The target is uL23, an archaeal protein of the large ribosomal subunit, and the binder is a 124-residue nanobody. The site combines helix, strand and loop residues from the target's two ends and its middle.

Target sequence: MKDYDVLINPLTTEKSVRLMESQNKLVFVVSPKSTKLEVKKAVETMFNVKVEKVNTQIQKGRKVALITLGADFSAMDIATKLGIL

Starting nanobody: QVQLQESGGGLVQAGDSLRLSCAASGRTSNIKIMGWFRQAPGKEREFVAGILVSIGGTHYADFVKGRFTISRDNVKNTVYLQMNSLKPEDTAVYYCAAARLFLAVLDVSDVDYWGQGTQVTVSS

Folding the sequences together gives this model.
Amino acid sequence: MKDYDVLINPLTTEKSVRLMESQNKLVFVVSPKSTKLEVKKAVETMFNVKVEKVNTQIQKGRKVALITLGADFSAMDIATKLGIL
Amino acid sequence: QVQLQESGGGLVQAGDSLRLSCAASGRTSNIKIMGWFRQAPGKEREFVAGILVSIGGTHYADFVKGRFTISRDNVKNTVYLQMNSLKPEDTAVYYCAAARLFLAVLDVSDVDYWGQGTQVTVSS
Repeated sequence: MKDYDVLINPLTTEKSVRLMESQNKLVFVVSPKSTKLEVKKAVETMFNVKVEKVNTQIQKGRKVALITLGADFSAMDIATKLGIL
Repeated sequence: QVQLQESGGGLVQAGDSLRLSCAASGRTSNIKIMGWFRQAPGKEREFVAGILVSIGGTHYADFVKGRFTISRDNVKNTVYLQMNSLKPEDTAVYYCAAARLFLAVLDVSDVDYWGQGTQVTVSS
């Protein structure tokens, strides 16, 4: 699955911002057919970062990925560069 | 196939404002970011501003310094660049751009679709 087919859009809720700040996590709506490994690869390629962990869950009928970045990378910095903060 | 059509360029004096428009048509469903680049004579094409299509998040090059604002009309599938306090240094061809990847740093090589460009000329 192509990277642009995996990541659909970031979530910018207050809860997502707290996760970025407190736990170094990005939160994305992802393709329902994507695997955790595909999500990890897509994020690492698009943002030139290391992903430590991916968790997925269903929110309001959408597959959502919580993506923990490696300690050398900042979820807040990436979100700022994308203009989502 | 995505087609981008710019409009709104022209000749203005320093301190003036212009609003550029870019209408997207075709298979736009996978477009994640739309934005603007510019190219002055003898220089490389450089990023100006970008907007996330799904949520409206924006990013600006440092030289913008609050003078330009990017926005999007979701219904018309159109992106605007409001350029205020124009300087002669802003003289360039402005290109609408669209990409299918979320980008932390926009680069010319990441752009999937380009418009034909619209000339902006700012005289002193």

Numbering runs sequentially along each chain rather than by an antibody scheme, and mutations are always in the binder. Structures and binding changes are computed, not measured, and reflect how a model rates each variant's predicted interface. The starting design, which the model cannot place reliably on the target, is the first incumbent.

Trial 1 puts histidine in place of Phe102, a CDR3 residue with no assignable contacts yet. Predicted affinity stands below that of the incumbent. The variant also lacks a reliable pose, so contacts cannot explain the loss, although a more polar ring may be unwelcome here.

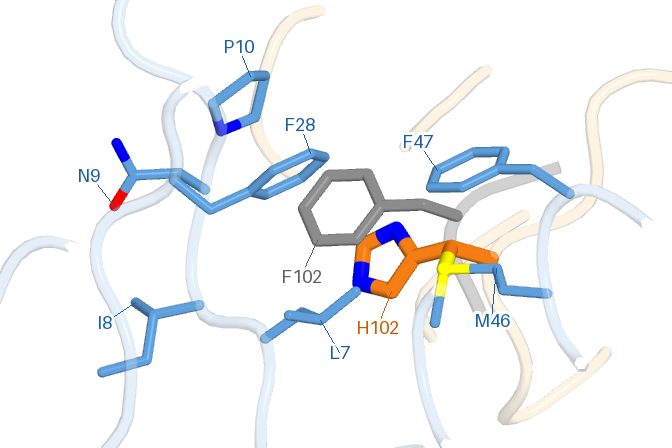
Histidine in place of binder Phe102 near target Leu7, Pro10, Phe28 and Phe47, with the old side chain gray, the new one orange and target residues blue. Each close-up shows one of several predicted models, with close polar atoms joined by dashes; some don't hold up in repeat predictions, and the text doesn't count them.

Trial 2 puts phenylalanine in place of Ile55 in CDR2 and leucine in place of Phe102, neither with known partners. The variant is a weaker predicted binder than the incumbent. Its position remains uncertain, and the effects of adding one ring and removing another cannot be separated.

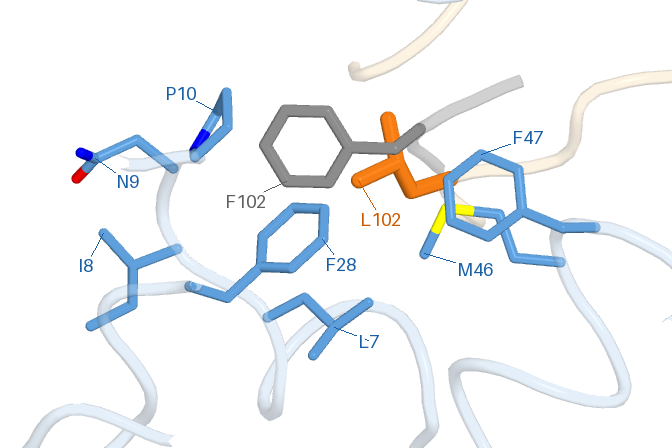
Leucine in place of binder Phe102, with target Leu7, Phe28, Met46 and Phe47.

Trial 3 places phenylalanine at Arg100 and tryptophan at Phe102, both in the still unplaced CDR3. The modelled interface binds worse. No dependable pose emerges to show why, and the starting design remains the incumbent.

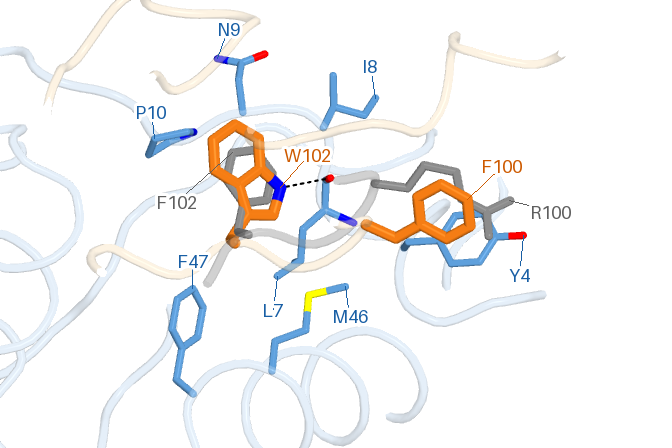
Phenylalanine and tryptophan in place of binder Arg100 and Phe102, with target Tyr4, Leu7 and Phe47.

Trial 4 puts methionine in place of Leu101 and alanine in place of Leu103, CDR3 residues whose partners are likewise undefined. Affinity is predicted to increase, and both mutations are kept. A credible pose appears, with Met101 against target Met46 and Ala103 grazing target Leu82. Shedding branched side chains on either side of Phe102 may let the loop settle.

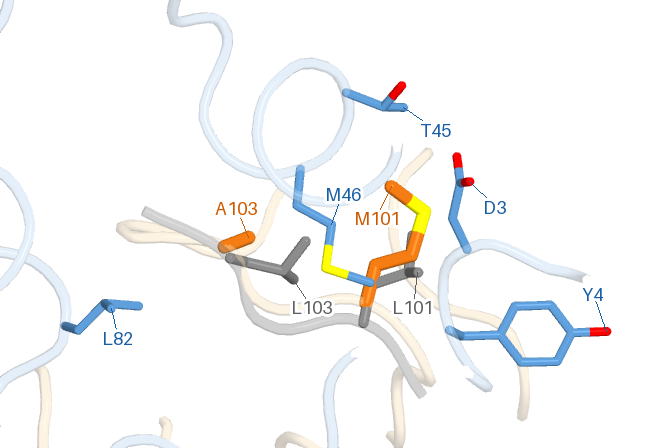
Methionine and alanine in place of binder Leu101 and Leu103, with target Met46 and Leu82.

Trial 5 introduces proline in place of Ile55, which rests against target Ile84, and arginine in place of Met101, which meets target Met46. Binding is expected to improve, and this variant becomes the incumbent. Pro55 reaches target Pro10 and Thr12 as well as Ile84, Arg101 keeps the Met46 contact, and binder Lys32 now meets target Tyr4. Proline may stiffen CDR2 usefully, though its share of the gain is unknown.

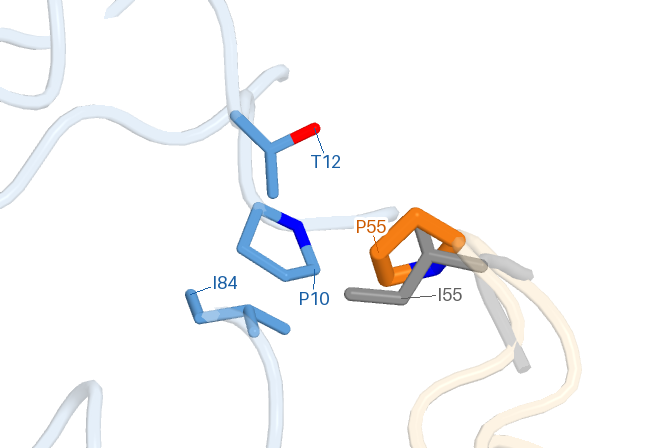
Proline in place of binder Ile55, with target Pro10, Thr12 and Ile84.

Trial 6 puts asparagine in place of Gly57, a CDR2 residue that only brushes target Leu82 and Gly83. Computed affinity stands above that of the incumbent, and the mutation is retained. Asn57 hydrogen-bonds to the backbone of target Gly83 and lies against Gly83 and Ile84. Binder Phe102 gains contact with target Asn9, while binder His59 loses a hydrogen bond to the target's Lys81 backbone. The amide probably helps by pairing with exposed loop backbone, which glycine has no side chain to reach.

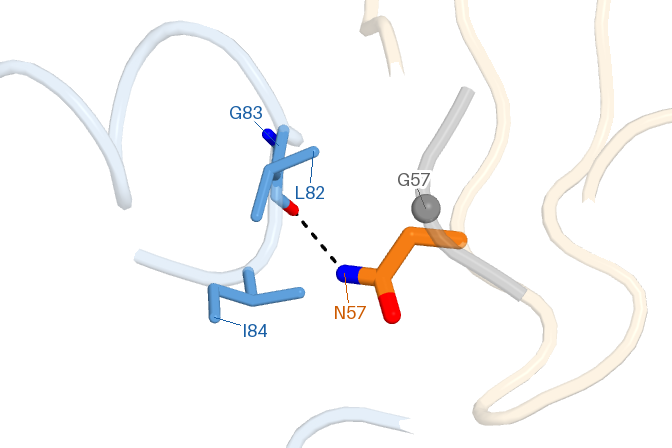
Asparagine in place of binder Gly57, with target Leu82, Gly83 and Ile84.

Trial 7 puts leucine in place of Phe102 and tyrosine in place of Ala104. Phe102 sits among target Leu7, Asn9, Pro10, Phe28, Met46, Phe47 and Leu82, while Ala104 touches target Lys81 and Leu82 and shares a backbone hydrogen bond with Lys81. The variant is a far weaker predicted binder and is discarded. The pose becomes unreliable, perhaps because leucine underfills the hydrophobic pocket or tyrosine crowds the neighbouring helix.

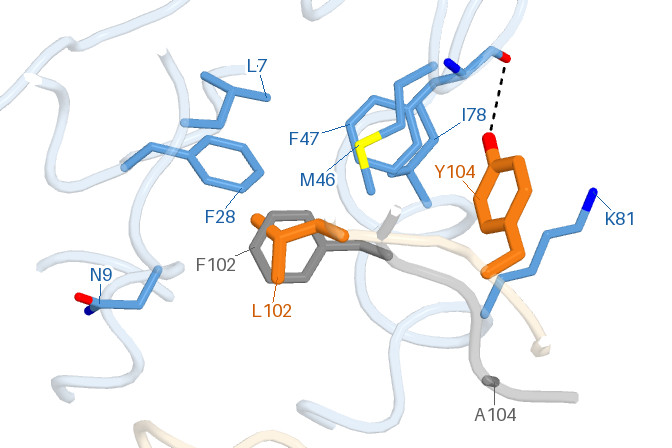
Leucine and tyrosine in place of binder Phe102 and Ala104, with target Phe28, Phe47 and Lys81.

Trial 8 puts tyrosine in place of Arg27, serine in place of Asn30 and lysine in place of Ala104. In CDR1, Arg27 has no stable partner, while Asn30 touches target Tyr4 and hydrogen-bonds to Asp5; Ala104 still lies beside target Lys81 and Leu82. The modelled interface binds better, and all three mutations carry forward. Tyr27 takes over the bond to target Asp5, Ser30 stays against Tyr4, and Lys104 contacts Gly83, giving up the backbone bond to Lys81. Tyrosine's hydroxyl plausibly suits the carboxylate, but no mutation is isolated.

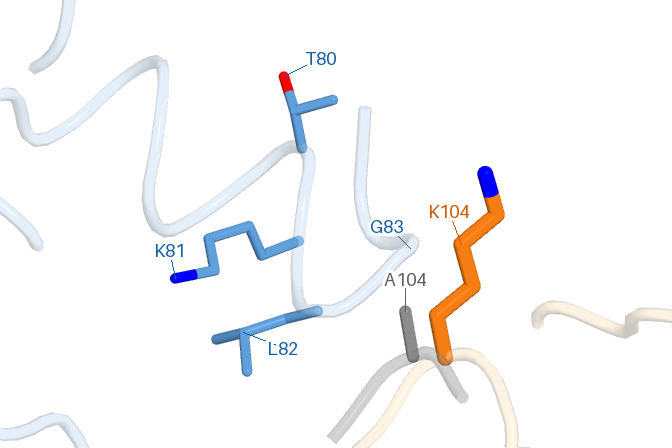
Lysine in place of binder Ala104, with target Thr80, Lys81, Leu82 and Gly83.

Trial 9 puts arginine in place of Tyr27, the partner of target Asp5, and proline in place of Lys104, which meets target Gly83. Affinity is predicted to fall sharply, so the incumbent stays. Arg27 finds no lasting contact despite its complementary charge, and Pro104 lies against target Lys81 and Leu82. The lost hydrogen bond, a constrained CDR3 backbone or both could be responsible.

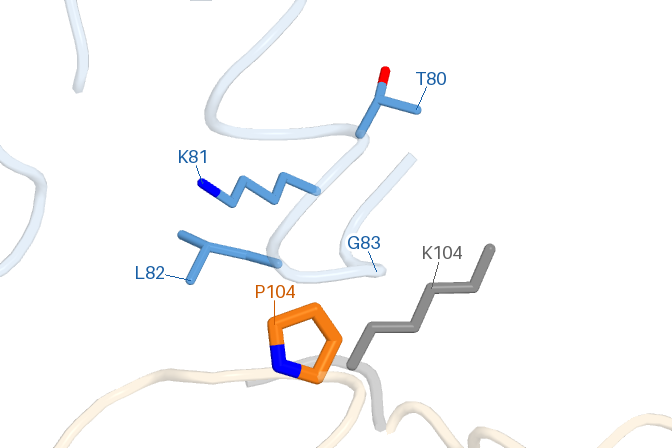
Proline in place of binder Lys104, with target Thr80, Lys81, Leu82 and Gly83.

Trial 10 introduces tyrosine in place of Arg100, which touches and hydrogen-bonds to target Tyr4, and tryptophan in place of Phe102, now against target Asn9, Pro10, Phe28, Met46 and Phe47. Binding is expected to improve, and both are adopted. Tyr100 stays against Tyr4 without the hydrogen bond, while Trp102 leaves Asn9 and adds target Leu7, Ile8 and Leu82. Binder Ser30 gains hydrogen bonds to target Asp5 and the Tyr4 backbone, binder Leu52 meets target Ile84, and binder Pro55 loosens from target Pro10. The larger ring probably fills the pocket better, though trial 3 shows that tryptophan does not guarantee a gain in every background.

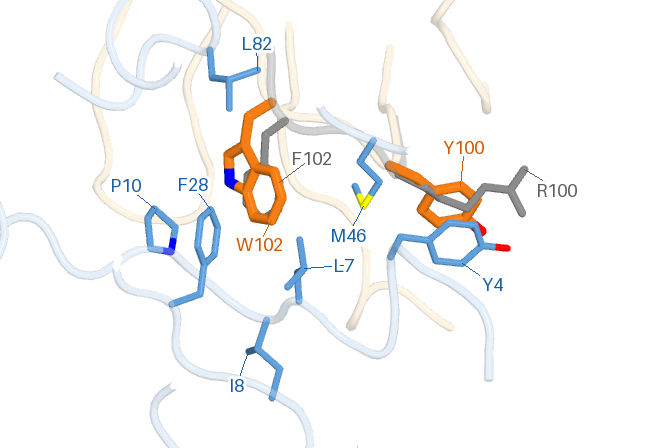
Tyrosine and tryptophan in place of binder Arg100 and Phe102, with target Tyr4, Leu7, Phe28 and Leu82.

Trial 11 puts valine in place of Tyr100, which lies against target Tyr4, and leucine in place of Trp102, the pocket's occupant. Predicted affinity stands far below that of the incumbent. The model can no longer place the binder with confidence, plausibly because both smaller side chains cover too little surface.

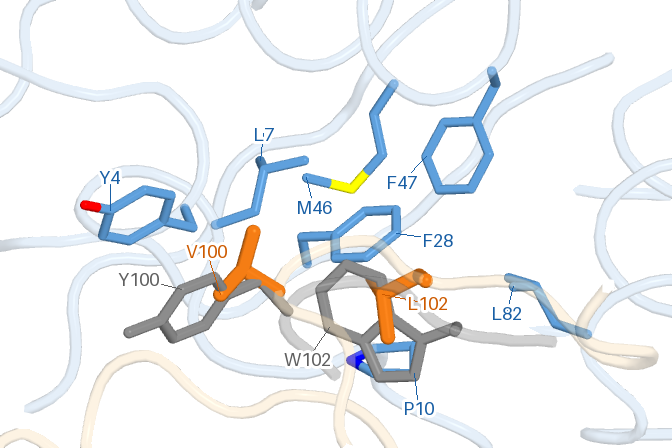
Valine and leucine in place of binder Tyr100 and Trp102, with target Tyr4, Phe28 and Phe47.

Trial 12 puts isoleucine in place of Ser54, a CDR2 neighbour of target Asn9, and tyrosine in place of Trp102 in the pocket. The variant is a weaker predicted binder and is set aside. Ile54 still meets Asn9, while Tyr102 keeps target Pro10, Phe28 and Phe47 and adds Ile84, but loses Leu7, Ile8, Met46 and Leu82. Binder Asn57 and Lys104 gain hydrogen bonds to target backbone, and binder His59 loses its bond to target Gly83. Poorer pocket filling may outweigh the new bonds.

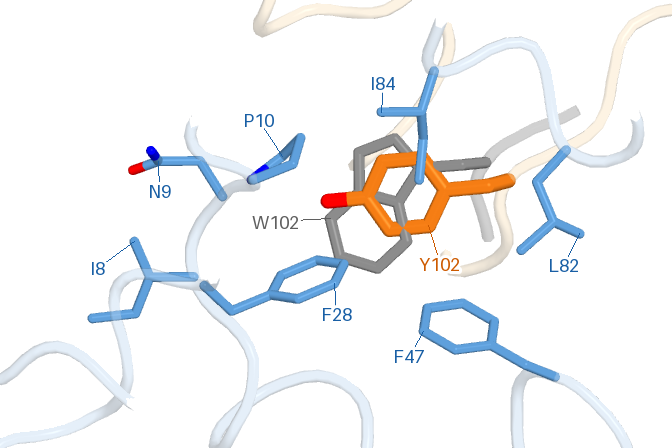
Tyrosine in place of binder Trp102, with target Pro10, Phe28, Phe47 and Ile84.

Trial 13 puts methionine in place of Ser30, which hydrogen-bonds to target Tyr4 and Asp5, and glutamine in place of Lys104, which touches target Thr80 and Gly83. The modelled interface binds much worse. No trustworthy pose remains; methionine may be too bulky and nonpolar for serine's spot, although glutamine could also contribute.

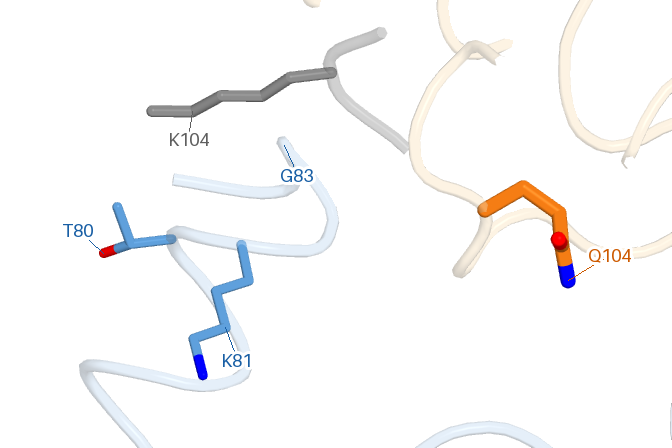
Glutamine in place of binder Lys104, laid onto the earlier design's pose, with target Thr80, Lys81 and Gly83.

Trial 14 puts aspartate in place of Ser30 and phenylalanine in place of Tyr100, both neighbours of target Tyr4. Affinity is predicted to drop steeply. The pose is again uncertain. Aspartate would bring a negative charge beside target Asp5, a plausible repulsion, but losing the hydroxyl of Tyr100 may matter too.

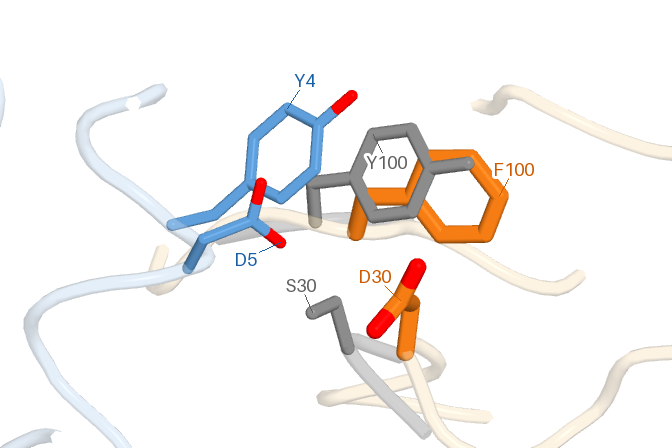
Aspartate and phenylalanine in place of binder Ser30 and Tyr100, with target Tyr4 and Asp5.

Trial 15 introduces serine in place of Leu52, which covers target Gly83 and Ile84 from CDR2, and phenylalanine in place of the pocket's Trp102. Binding is expected to weaken, leaving the incumbent unchanged. Ser52 only skims Gly83, and Phe102 loses target Ile8, Pro10 and Leu82 while adding Ile84. Binder His59 leaves target Gly83, and binder Asn57 and Lys104 find hydrogen bonds to target backbone. These apparently do not make up for the lost hydrophobic bulk.

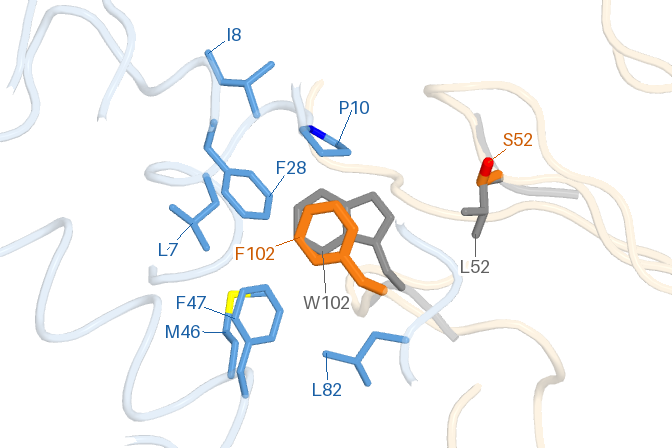
Serine and phenylalanine in place of binder Leu52 and Trp102, with target Leu7, Phe28, Met46 and Phe47.

Trial 16 puts phenylalanine in place of Leu52, beside target Gly83 and Ile84, and leucine in place of Pro55, now only lightly touching target Pro10, Thr12 and Ile84. Computed affinity stands below that of the incumbent. Phe52 keeps the same partners and Leu55 presses against Pro10 and Ile84, but binder His59 loses its bond to target Gly83 and binder Trp102 leaves target Leu82. Extra bulk in CDR2 may displace its neighbours.

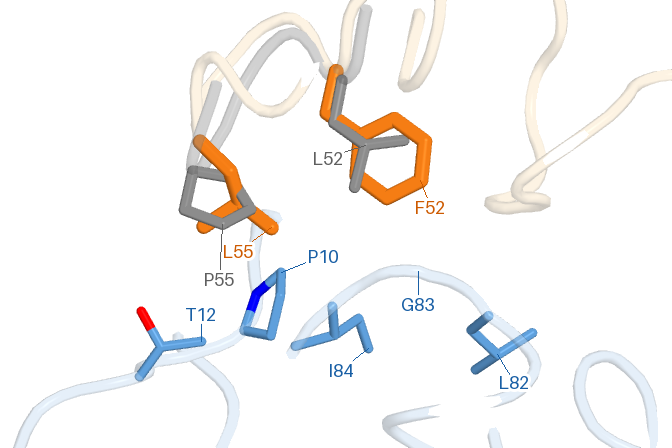
Phenylalanine and leucine in place of binder Leu52 and Pro55, with target Pro10, Gly83 and Ile84.

Trial 17 puts isoleucine in place of Ser30, bonded to target Tyr4 and Asp5, and glycine in place of Tyr100, which also meets Tyr4. The variant is a much weaker predicted binder. It has no reliable pose, possibly because isoleucine crowds a polar spot while glycine leaves Tyr4 uncovered.

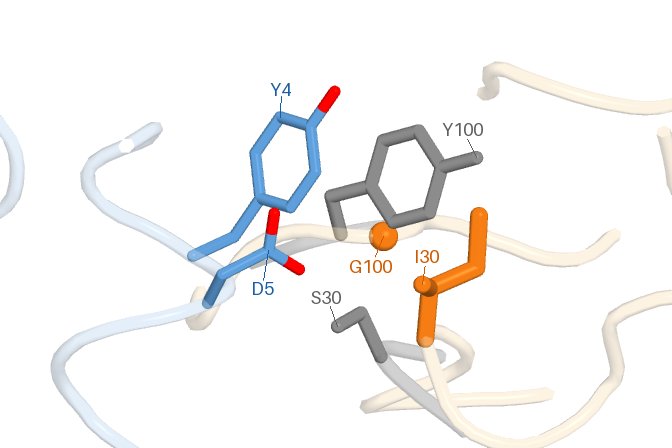
Isoleucine and glycine in place of binder Ser30 and Tyr100, laid onto the earlier design's pose, with target Tyr4 and Asp5.

Trial 18 puts threonine in place of Ile33, a CDR1 residue without a persistent target contact, and arginine in place of Tyr100, beside target Tyr4. The modelled interface binds better, and both mutations are kept. Thr33 has no steady partner either, Arg100 lies against Tyr4, and binder Ser30 loses its hydrogen bonds to the target. These contacts do not explain the gain. They do suggest that Ser30's bonds are dispensable, and that Trp102 needs no tyrosine at position 100.

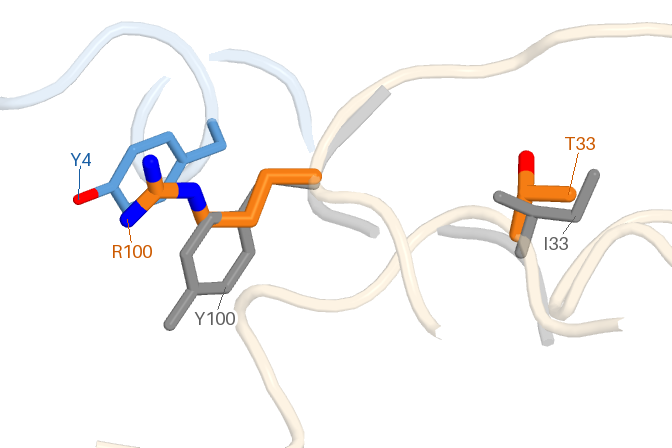
Threonine and arginine in place of binder Ile33 and Tyr100, with target Tyr4.

The trial 18 variant is the best design overall, with a confidently modelled interface and far stronger predicted binding than the start.

Final nanobody: QVQLQESGGGLVQAGDSLRLSCAASGYTSSIKTMGWFRQAPGKEREFVAGILVSPGNTHYADFVKGRFTISRDNVKNTVYLQMNSLKPEDTAVYYCAAARRWAKVLDVSDVDYWGQGTQVTVSS

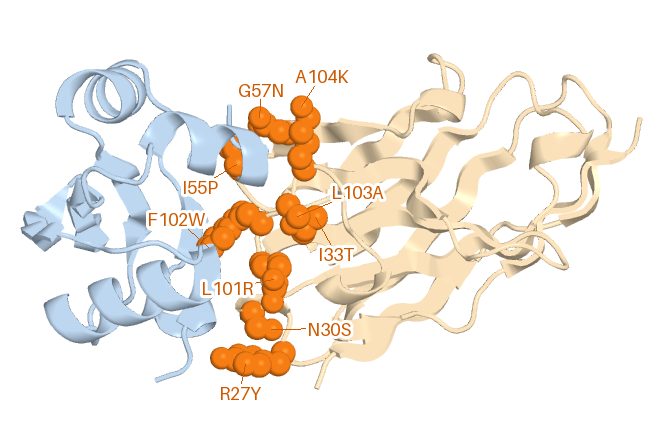
The whole final complex, with the target pale blue, the binder pale orange and side chains that differ from the start as orange spheres.

For this target, the predictions favor a large aromatic side chain at binder position 102, with tryptophan filling the pocket of target Leu7, Ile8, Pro10, Phe28, Met46, Phe47 and Leu82. Next to it they favor a small Ala103, which shares a backbone hydrogen bond with target Leu82, and lysine at 104.

Near the target's N-terminus, they favor binder Tyr27 bonding to Asp5, a small neutral polar residue at 30, and a long side chain with a polar tip, arginine or tyrosine, at 100 against Tyr4. Binder Lys32, never mutated, hydrogen-bonds to the backbone of target Tyr4, Leu7 and Ile8. At the target's C-terminal loop, they favor moderate hydrophobic bulk from binder Leu52 and Pro55 against Ile84, with Asn57 bonding to the Gly83 backbone and His59 alongside.

The predictions disfavor leucine or smaller rings at binder position 102, hydrophobic or acidic residues at 30, nonpolar residues at 100, tyrosine, proline or glutamine at 104, and serine or phenylalanine at 52. Most of these were tested only in combination, so each is an inference rather than an isolated effect.